User: The target is a GAF domain-containing protein from Betaproteobacteria.

Target sequence: MRPPALPATEAQRIATLRGLLILDTEPEARFDLITAYAASEFKVPIALVSLVDGNRQWFKSCVGMALGEGPREESFCGHAILEPGIFEIFDARSDERFADNPAVLGNPWVRFYAGCPLVMENGESVGTLCLVDRQPRRLSAWERGQLHVLGKMVAAELQGVPASTVQGRPNIPAFYA

Starting minibinder: QRRRISAETFEKIMKAMKNFRKQMKQKFKEDFGDDEDGDDVDDDEVEEKLEDPFEEFYEVLEEILKKAENQ

Predicted starting complex, target first:
Amino acid sequence: MRPPALPATEAQRIATLRGLLILDTEPEARFDLITAYAASEFKVPIALVSLVDGNRQWFKSCVGMALGEGPREESFCGHAILEPGIFEIFDARSDERFADNPAVLGNPWVRFYAGCPLVMENGESVGTLCLVDRQPRRLSAWERGQLHVLGKMVAAELQGVPASTVQGRPNIPAFYA
Amino acid sequence: QRRRISAETFEKIMKAMKNFRKQMKQKFKEDFGDDEDGDDVDDDEVEEKLEDPFEEFYEVLEEILKKAENQ
Repeated sequence: MRPPALPATEAQRIATLRGLLILDTEPEARFDLITAYAASEFKVPIALVSLVDGNRQWFKSCVGMALGEGPREESFCGHAILEPGIFEIFDARSDERFADNPAVLGNPWVRFYAGCPLVMENGESVGTLCLVDRQPRRLSAWERGQLHVLGKMVAAELQGVPASTVQGRPNIPAFYA
Repeated sequence: QRRRISAETFEKIMKAMKNFRKQMKQKFKEDFGDDEDGDDVDDDEVEEKLEDPFEEFYEVLEEILKKAENQ
């Protein structure tokens, strides 16, 4: 098992996450609607909004497993926040980073993982909207597009802004004519 | 105690999601053709086409939740 590296901007990332005042709060329909839609649409047993704190991943919303938290060093989401886009593991048993991970060798018996980073307006990734399956799998372009847009909706809800202003990167005026 | 949405509100939300899924499958077919896997389709192009419909869909969900909250 390979623990995830820390982002170069970890101190700012943690400050951003904790500034949302979302950690350790009660479940909310605005996130549960999105995880419910994702679980149904992708036909996966597990869908999560996972926030990567300093030493833990904390689940704001989950379908198919109990709410709670786990250690960051064992997380798939800790790796996913390092990626510019969707982090996809087709079969965790075939990946050196995860093949001996407790979640692969035991409950919930992870095989497939896809995590869309939740990127804030300042560019910091605070967590993921992710899909977990006990069967190996690969997402289609359609499914990746849907997951990416759903991730933007989660990021907007975390920040209280419209989804149209939240993208994979900050608003850049030169991108608009 | 934890908040729970009523069975009636849940059914309205699931119906809205089902309708939205139908609309998105139709839009994907119109924009990209009838490609079950979508392997030949650019991910960024799919995302761009989905943003506005998802914003409209989210507004529908918010309206359903607001009405349930005011009951």

All structures and binding effects discussed here are computed predictions, not laboratory measurements.

K25M+E47T+Y58R in the binder: keep or toss?

Reply: Toss; predicted binding worsens. In the starting binder, Lys25 grazes target Trp142, Glu47 forms a salt bridge with target Lys152, and Tyr58 rests against target Met153 and hydrogen-bonds to Glu157. The variant cannot be placed reliably, so its contacts are unknown and no single mutation can be blamed.

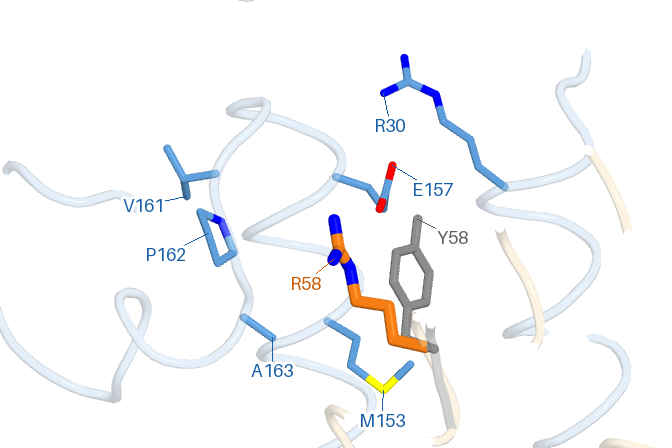
Y58R is overlaid on the earlier pose near target Arg30, Met153 and Glu157, with the old side chain gray, the new one orange and target residues blue. In every panel, a dashed line is a polar contact in that particular model; the text follows the consensus of the predictions, so the two can differ.

User: What is the net effect of E55D on the starting design?

Reply: A net loss in predicted binding. Binder Glu55 touches target Ser164 and hydrogen-bonds to its backbone. Aspartate is one carbon shorter and may not reach, but there is no dependable model of the complex to confirm that.

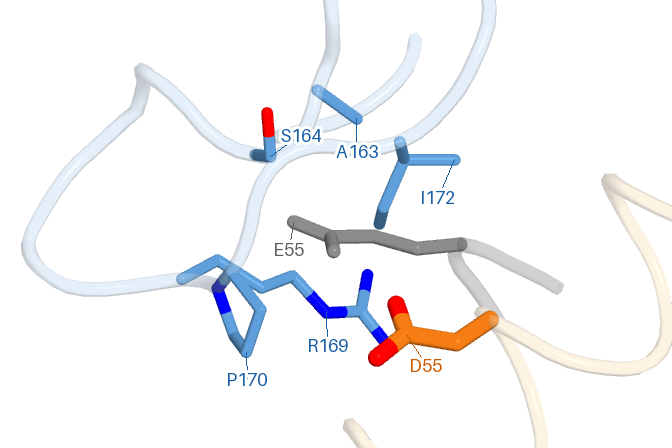
E55D is shown near target Ala163, Ser164 and Arg169.

User: Explain briefly how F54Y changes binding.

Reply: It leaves predicted binding about as is, so Phe54 stays in the binder. Both rings lie against target Val149, Leu150 and Met153, and tyrosine adds hydrogen bonds to target Tyr37 and Gln146. However, the binder shifts and its Asp43 loses packing against target Arg144, which may offset the gain.

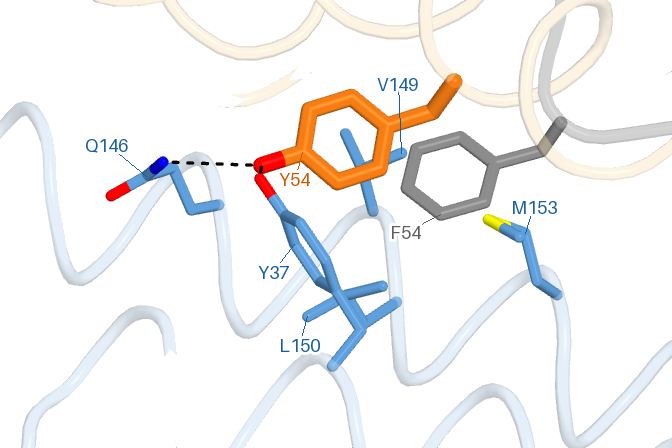
F54Y is shown with target Tyr37, Gln146, Val149, Leu150 and Met153.

User: V41Q: keep or toss?

Reply: Toss; modelled binding worsens. Val41, in a binder loop, only brushes target Ala141, and the glutamine variant has no trustworthy placement. So faint a contact does not explain the loss.

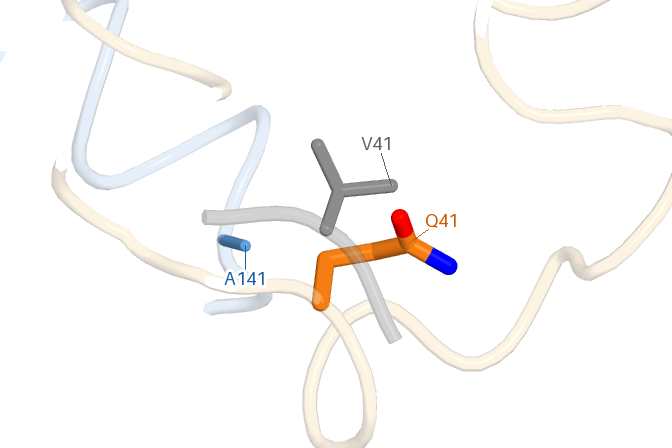
V41Q is shown beside target Ala141.

User: What is the net effect of E47A+L50E+L65I?

Reply: A predicted net loss, with the binding position left uncertain. Alanine cannot keep binder Glu47's salt bridge to target Lys152. Binder Leu50 nestles against target Trp142, Gly145 and Gln146, while binder Leu65 meets target Leu33. Burying a charge in place of Leu50 could be costly, but the mutations' effects cannot be separated.

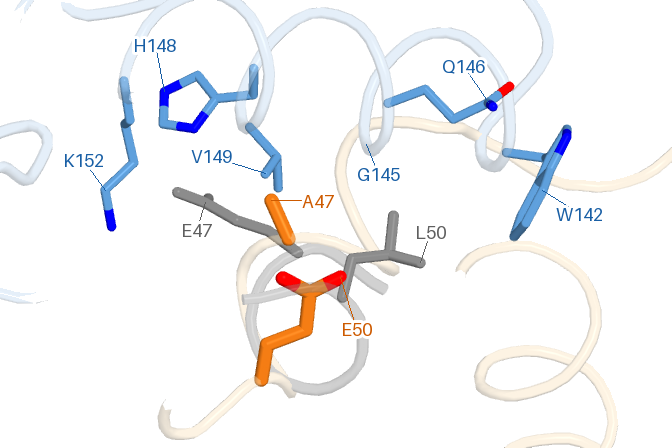
E47A and L50E are overlaid on the earlier pose near target Trp142, Gln146, His148 and Lys152.

User: How does R2Y+F28I+V46W change binding?

Reply: It erodes predicted binding. Binder Arg2 only skims target Glu26, whereas Phe28 and Val46, one on each binder helix, both press against target Trp142. Resizing that pair may spoil the fit around the tryptophan, though no reliable structure emerges to show it.

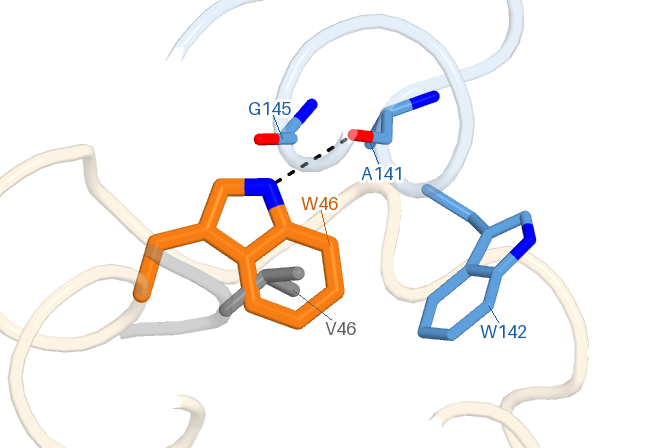
V46W is shown with target Ala141, Trp142 and Gly145.

User: D43Y: keep or toss?

Reply: Toss; binding is expected to worsen. Asp43, on the binder's second helix, forms a salt bridge with target Arg144. The variant's placement is uncertain, but a neutral, bulky tyrosine cannot supply that charge pairing, which plausibly accounts for the loss.

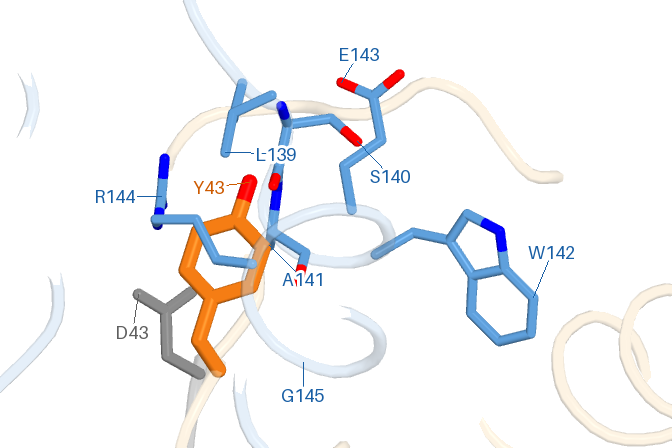
D43Y is overlaid on the earlier pose near target Ala141, Trp142 and Arg144.

User: And the net effect of D43E?

Reply: A large net gain in predicted binding, making this the best design so far. Binder Glu43 keeps the salt bridge to target Arg144 and also reaches Ala141 and His148, hydrogen-bonding to the histidine. The extra carbon seems to let the same charge engage more of this target helix. Elsewhere, binder Arg21 gains contact with target Tyr37, and binder Val46 replaces Leu50 against target Gly145.

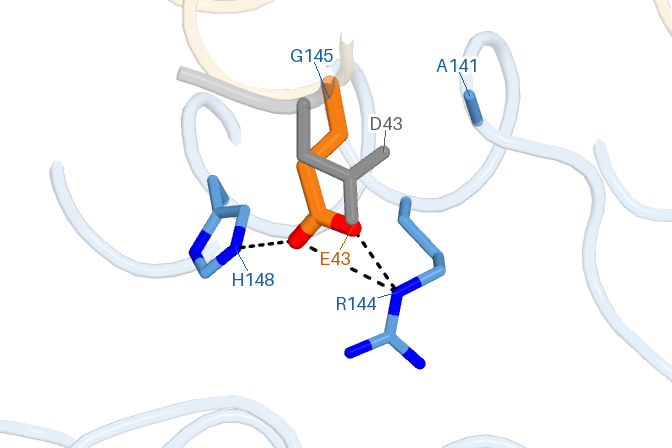
D43E is shown with target Ala141, Arg144, Gly145 and His148.

User: What does adding Y58F do?

Reply: It boosts predicted binding and is carried forward with D43E. Binder Tyr58 hydrogen-bonds to target Glu157 and the backbone of Arg30. Without the hydroxyl those bonds go and the binder shifts. Its Phe58 still touches target Ile34 and Met153, and adds Leu33, Tyr37 and Leu150. This largely hydrophobic patch appears to suit a plain ring, even though binder Glu43 loses its packing against target His148.

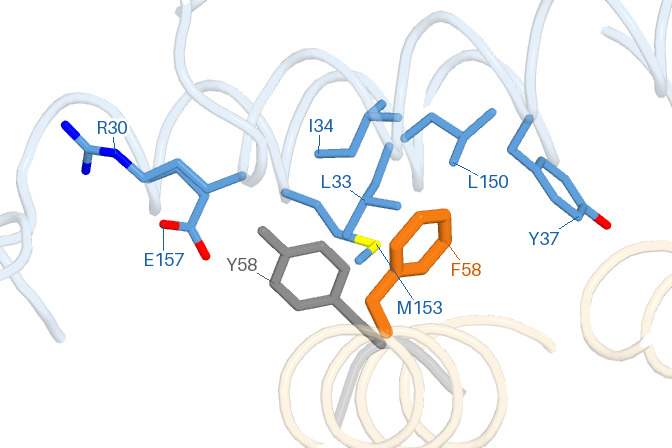
Y58F is shown among target Leu33, Ile34, Tyr37, Leu150, Met153 and Glu157.

User: K25R+E47R+E62W: keep or toss?

Reply: Keep; predicted binding improves, and all three join the best design so far. Binder Glu62 sits near the like-charged target Glu157, whereas Trp62 lies against target Ala29, Arg30, Arg169, Pro170 and Ile172. Binder Arg25 trades lysine's glancing contact with target Trp142 for a salt bridge to Glu41, albeit near the target's positive Lys43. Binder Arg47 still meets target His148 and Val149 but loses the bridge to Lys152.

The binder's Arg2, Arg4 and Ile5 also gain contacts with target Pro27, Ala177 and Phe175, respectively. Replacing repulsion with broad packing at binder position 62 is a plausible benefit, but the credit belongs to the set.

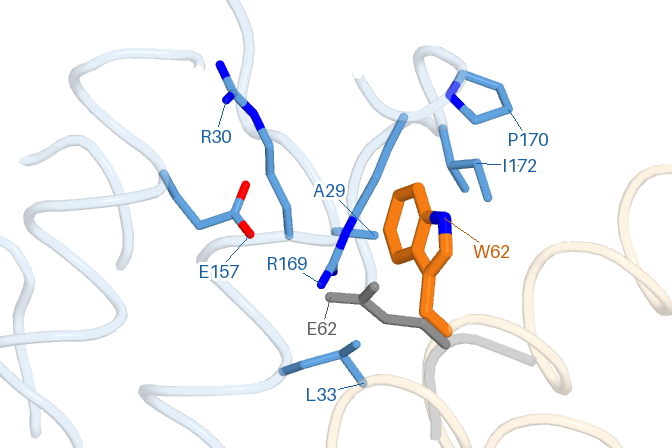
E62W is shown with target Ala29, Arg30, Glu157, Arg169, Pro170 and Ile172.

User: What is the net effect when the best design so far takes on D44K?

Reply: Essentially none is predicted, so Asp44 stays. Neither side chain at this site on the binder's second helix holds a steady contact with the target, which may be why reversing the charge matters little. Binder Arg47 loses touch with target Val149 at no evident cost.

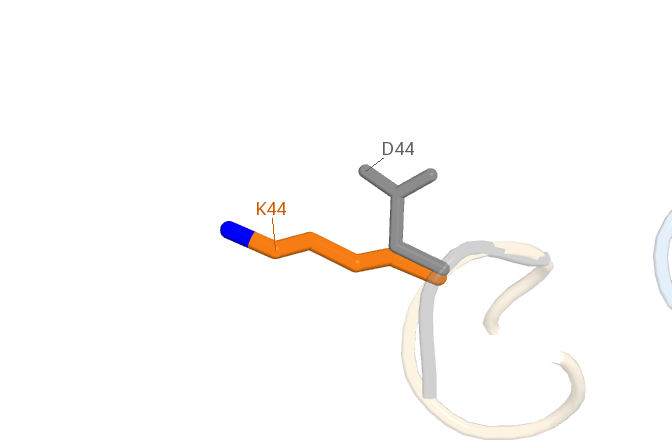
D44K is shown with no target residue close enough to draw.

User: How does V41I change binding?

Reply: It leaves computed binding about the same and is not adopted. Binder Val41 now rests against target Ala141, and isoleucine does likewise, its extra carbon finding no new partner.

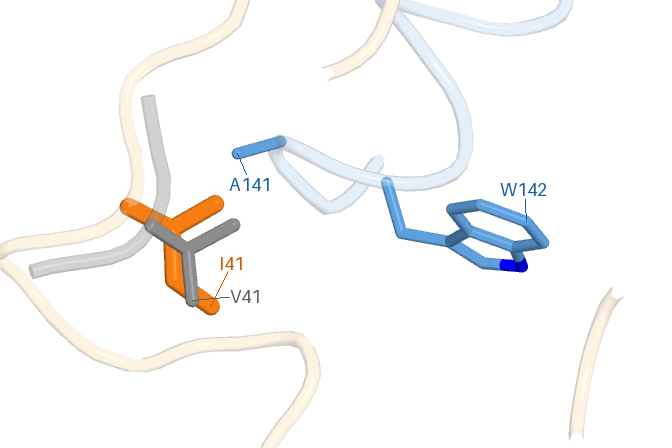
V41I is shown beside target Ala141 and Trp142.

User: R4K+M17L+V46W: keep or toss?

Reply: Toss; predicted binding worsens sharply. Binder Lys4 loses arginine's contact with target Ala177. Met17, on the binder's first helix, spans target Leu33, Ala36 and Tyr37, while leucine reaches only Tyr37. Binder Trp46 stays against target Trp142 and hydrogen-bonds to its backbone, but gives up valine's contact with Gly145.

Binder Arg25 and Glu36 gain contacts around target Trp142, yet binder Ile5 and Phe10 leave target Phe175, and binder Arg2 leaves target Pro27. The lost packing may outweigh the new bonds, though this variant isolates no single cause.

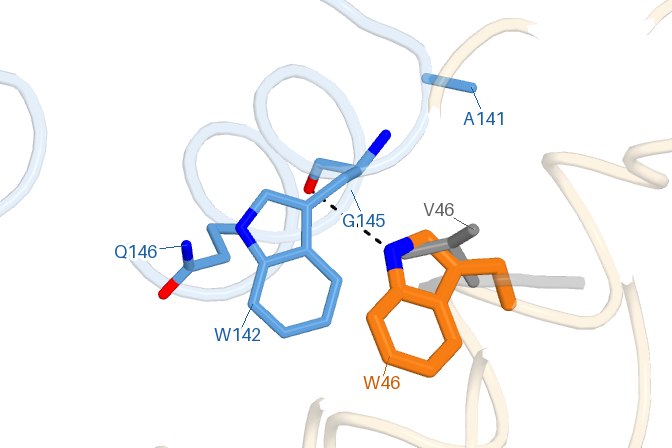
V46W is shown with target Ala141, Trp142, Gly145 and Gln146.

User: What is the net effect of E55K?

Reply: No appreciable effect is predicted, so Glu55 stays. Unlike in the starting design, this binder residue now has no steady target partner, and lysine finds none either. The variant tolerates losing binder Glu59's salt bridge to target Arg169, along with the contacts of binder Arg2 and Trp62 with target Pro27 and Pro170, respectively.

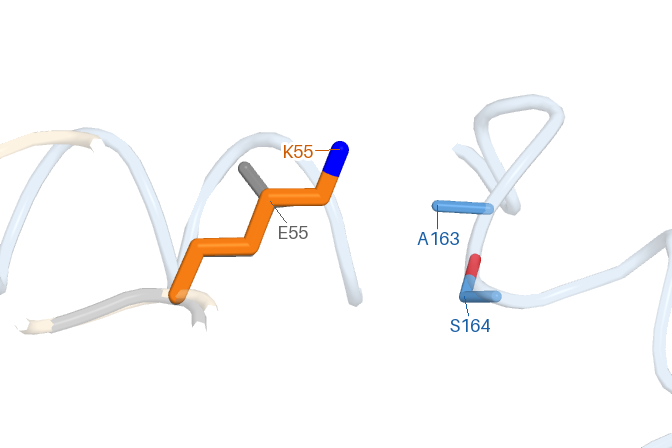
E55K is shown near target Ala163 and Ser164.

User: Briefly, how does Q1S change binding?

Reply: It leaves expected binding about as is and is not carried forward. Neither glutamine nor serine at the binder's tip engages the target consistently, though neighbouring Arg2 slips off target Pro27.

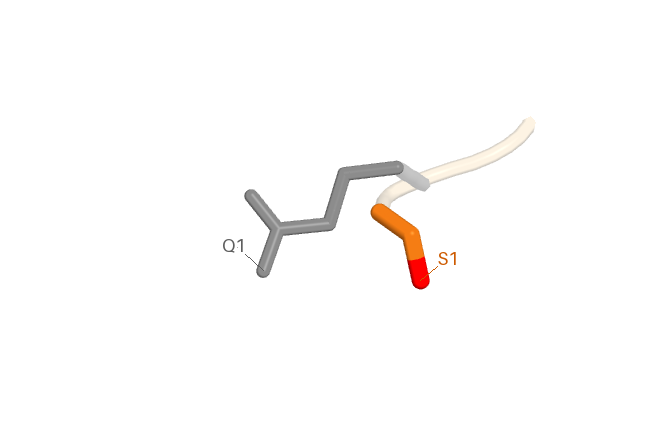
Q1S is shown with no target residue near enough to draw.

User: R4K alone: keep or toss?

Reply: Either; predicted binding is essentially unaffected, and the binder retains Arg4. Both long, positive side chains lie against target Ala177. This suggests that the sharp loss with R4K+M17L+V46W comes from M17L, V46W or the combination, rather than from R4K by itself.

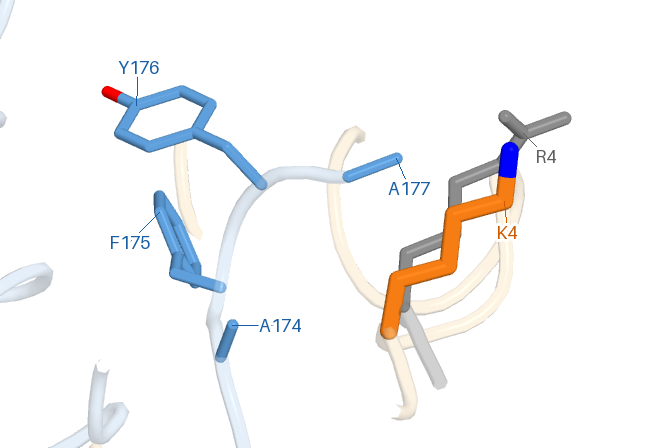
R4K is shown with target Ala174, Phe175, Tyr176 and Ala177.

User: Which design is best overall?

Reply: The one carrying K25R+D43E+E47R+Y58F+E62W. It is predicted to bind far better than the starting design, with a confidently modelled interface.

Final sequence: QRRRISAETFEKIMKAMKNFRKQMRQKFKEDFGDDEDGDDVDEDEVREKLEDPFEEFFEVLWEILKKAENQ

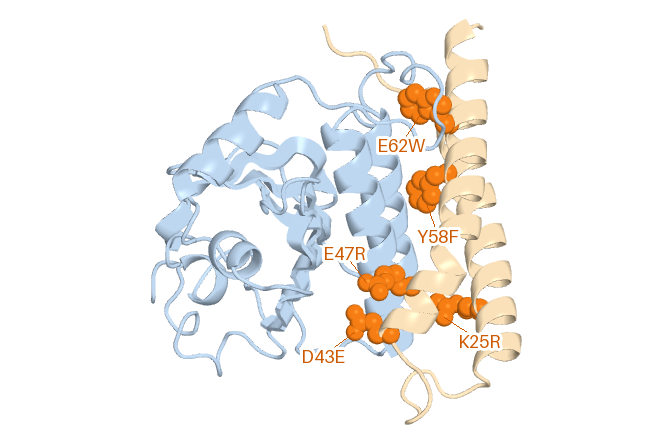
The whole final complex is shown with the target pale blue, the binder pale orange and the side chains that differ from the start as orange spheres.

User: What does this target want from a binder?

Reply: The predictions favor a hydrophobic core with charged partners around it. Binder Met17, Phe54 and Phe58 cover the target's helical face around Leu33, Tyr37, Leu150 and Met153. Phenylalanine is preferred to tyrosine at binder position 58, while either ring serves at 54. Binder Met24, Phe28, Val46 and Leu50 supply nonpolar side chains around target Trp142, and binder Ile5 and Phe10 meet target Phe175.

The clearest single gain comes from glutamate at binder position 43, facing target Arg144. Tryptophan at binder position 62 and arginines at 25 and 47 are favored as a group. Binder positions 1, 4, 44 and 55 tolerate the substitutions tried in the final design, and 41 accepts isoleucine.

The predictions argue against tyrosine at binder position 43, glutamine at 41 and aspartate at 55, at least in the starting design. They also suggest caution with a charge at 50, tryptophan at 46 or leucine at 17, although each of those appears only alongside other mutations.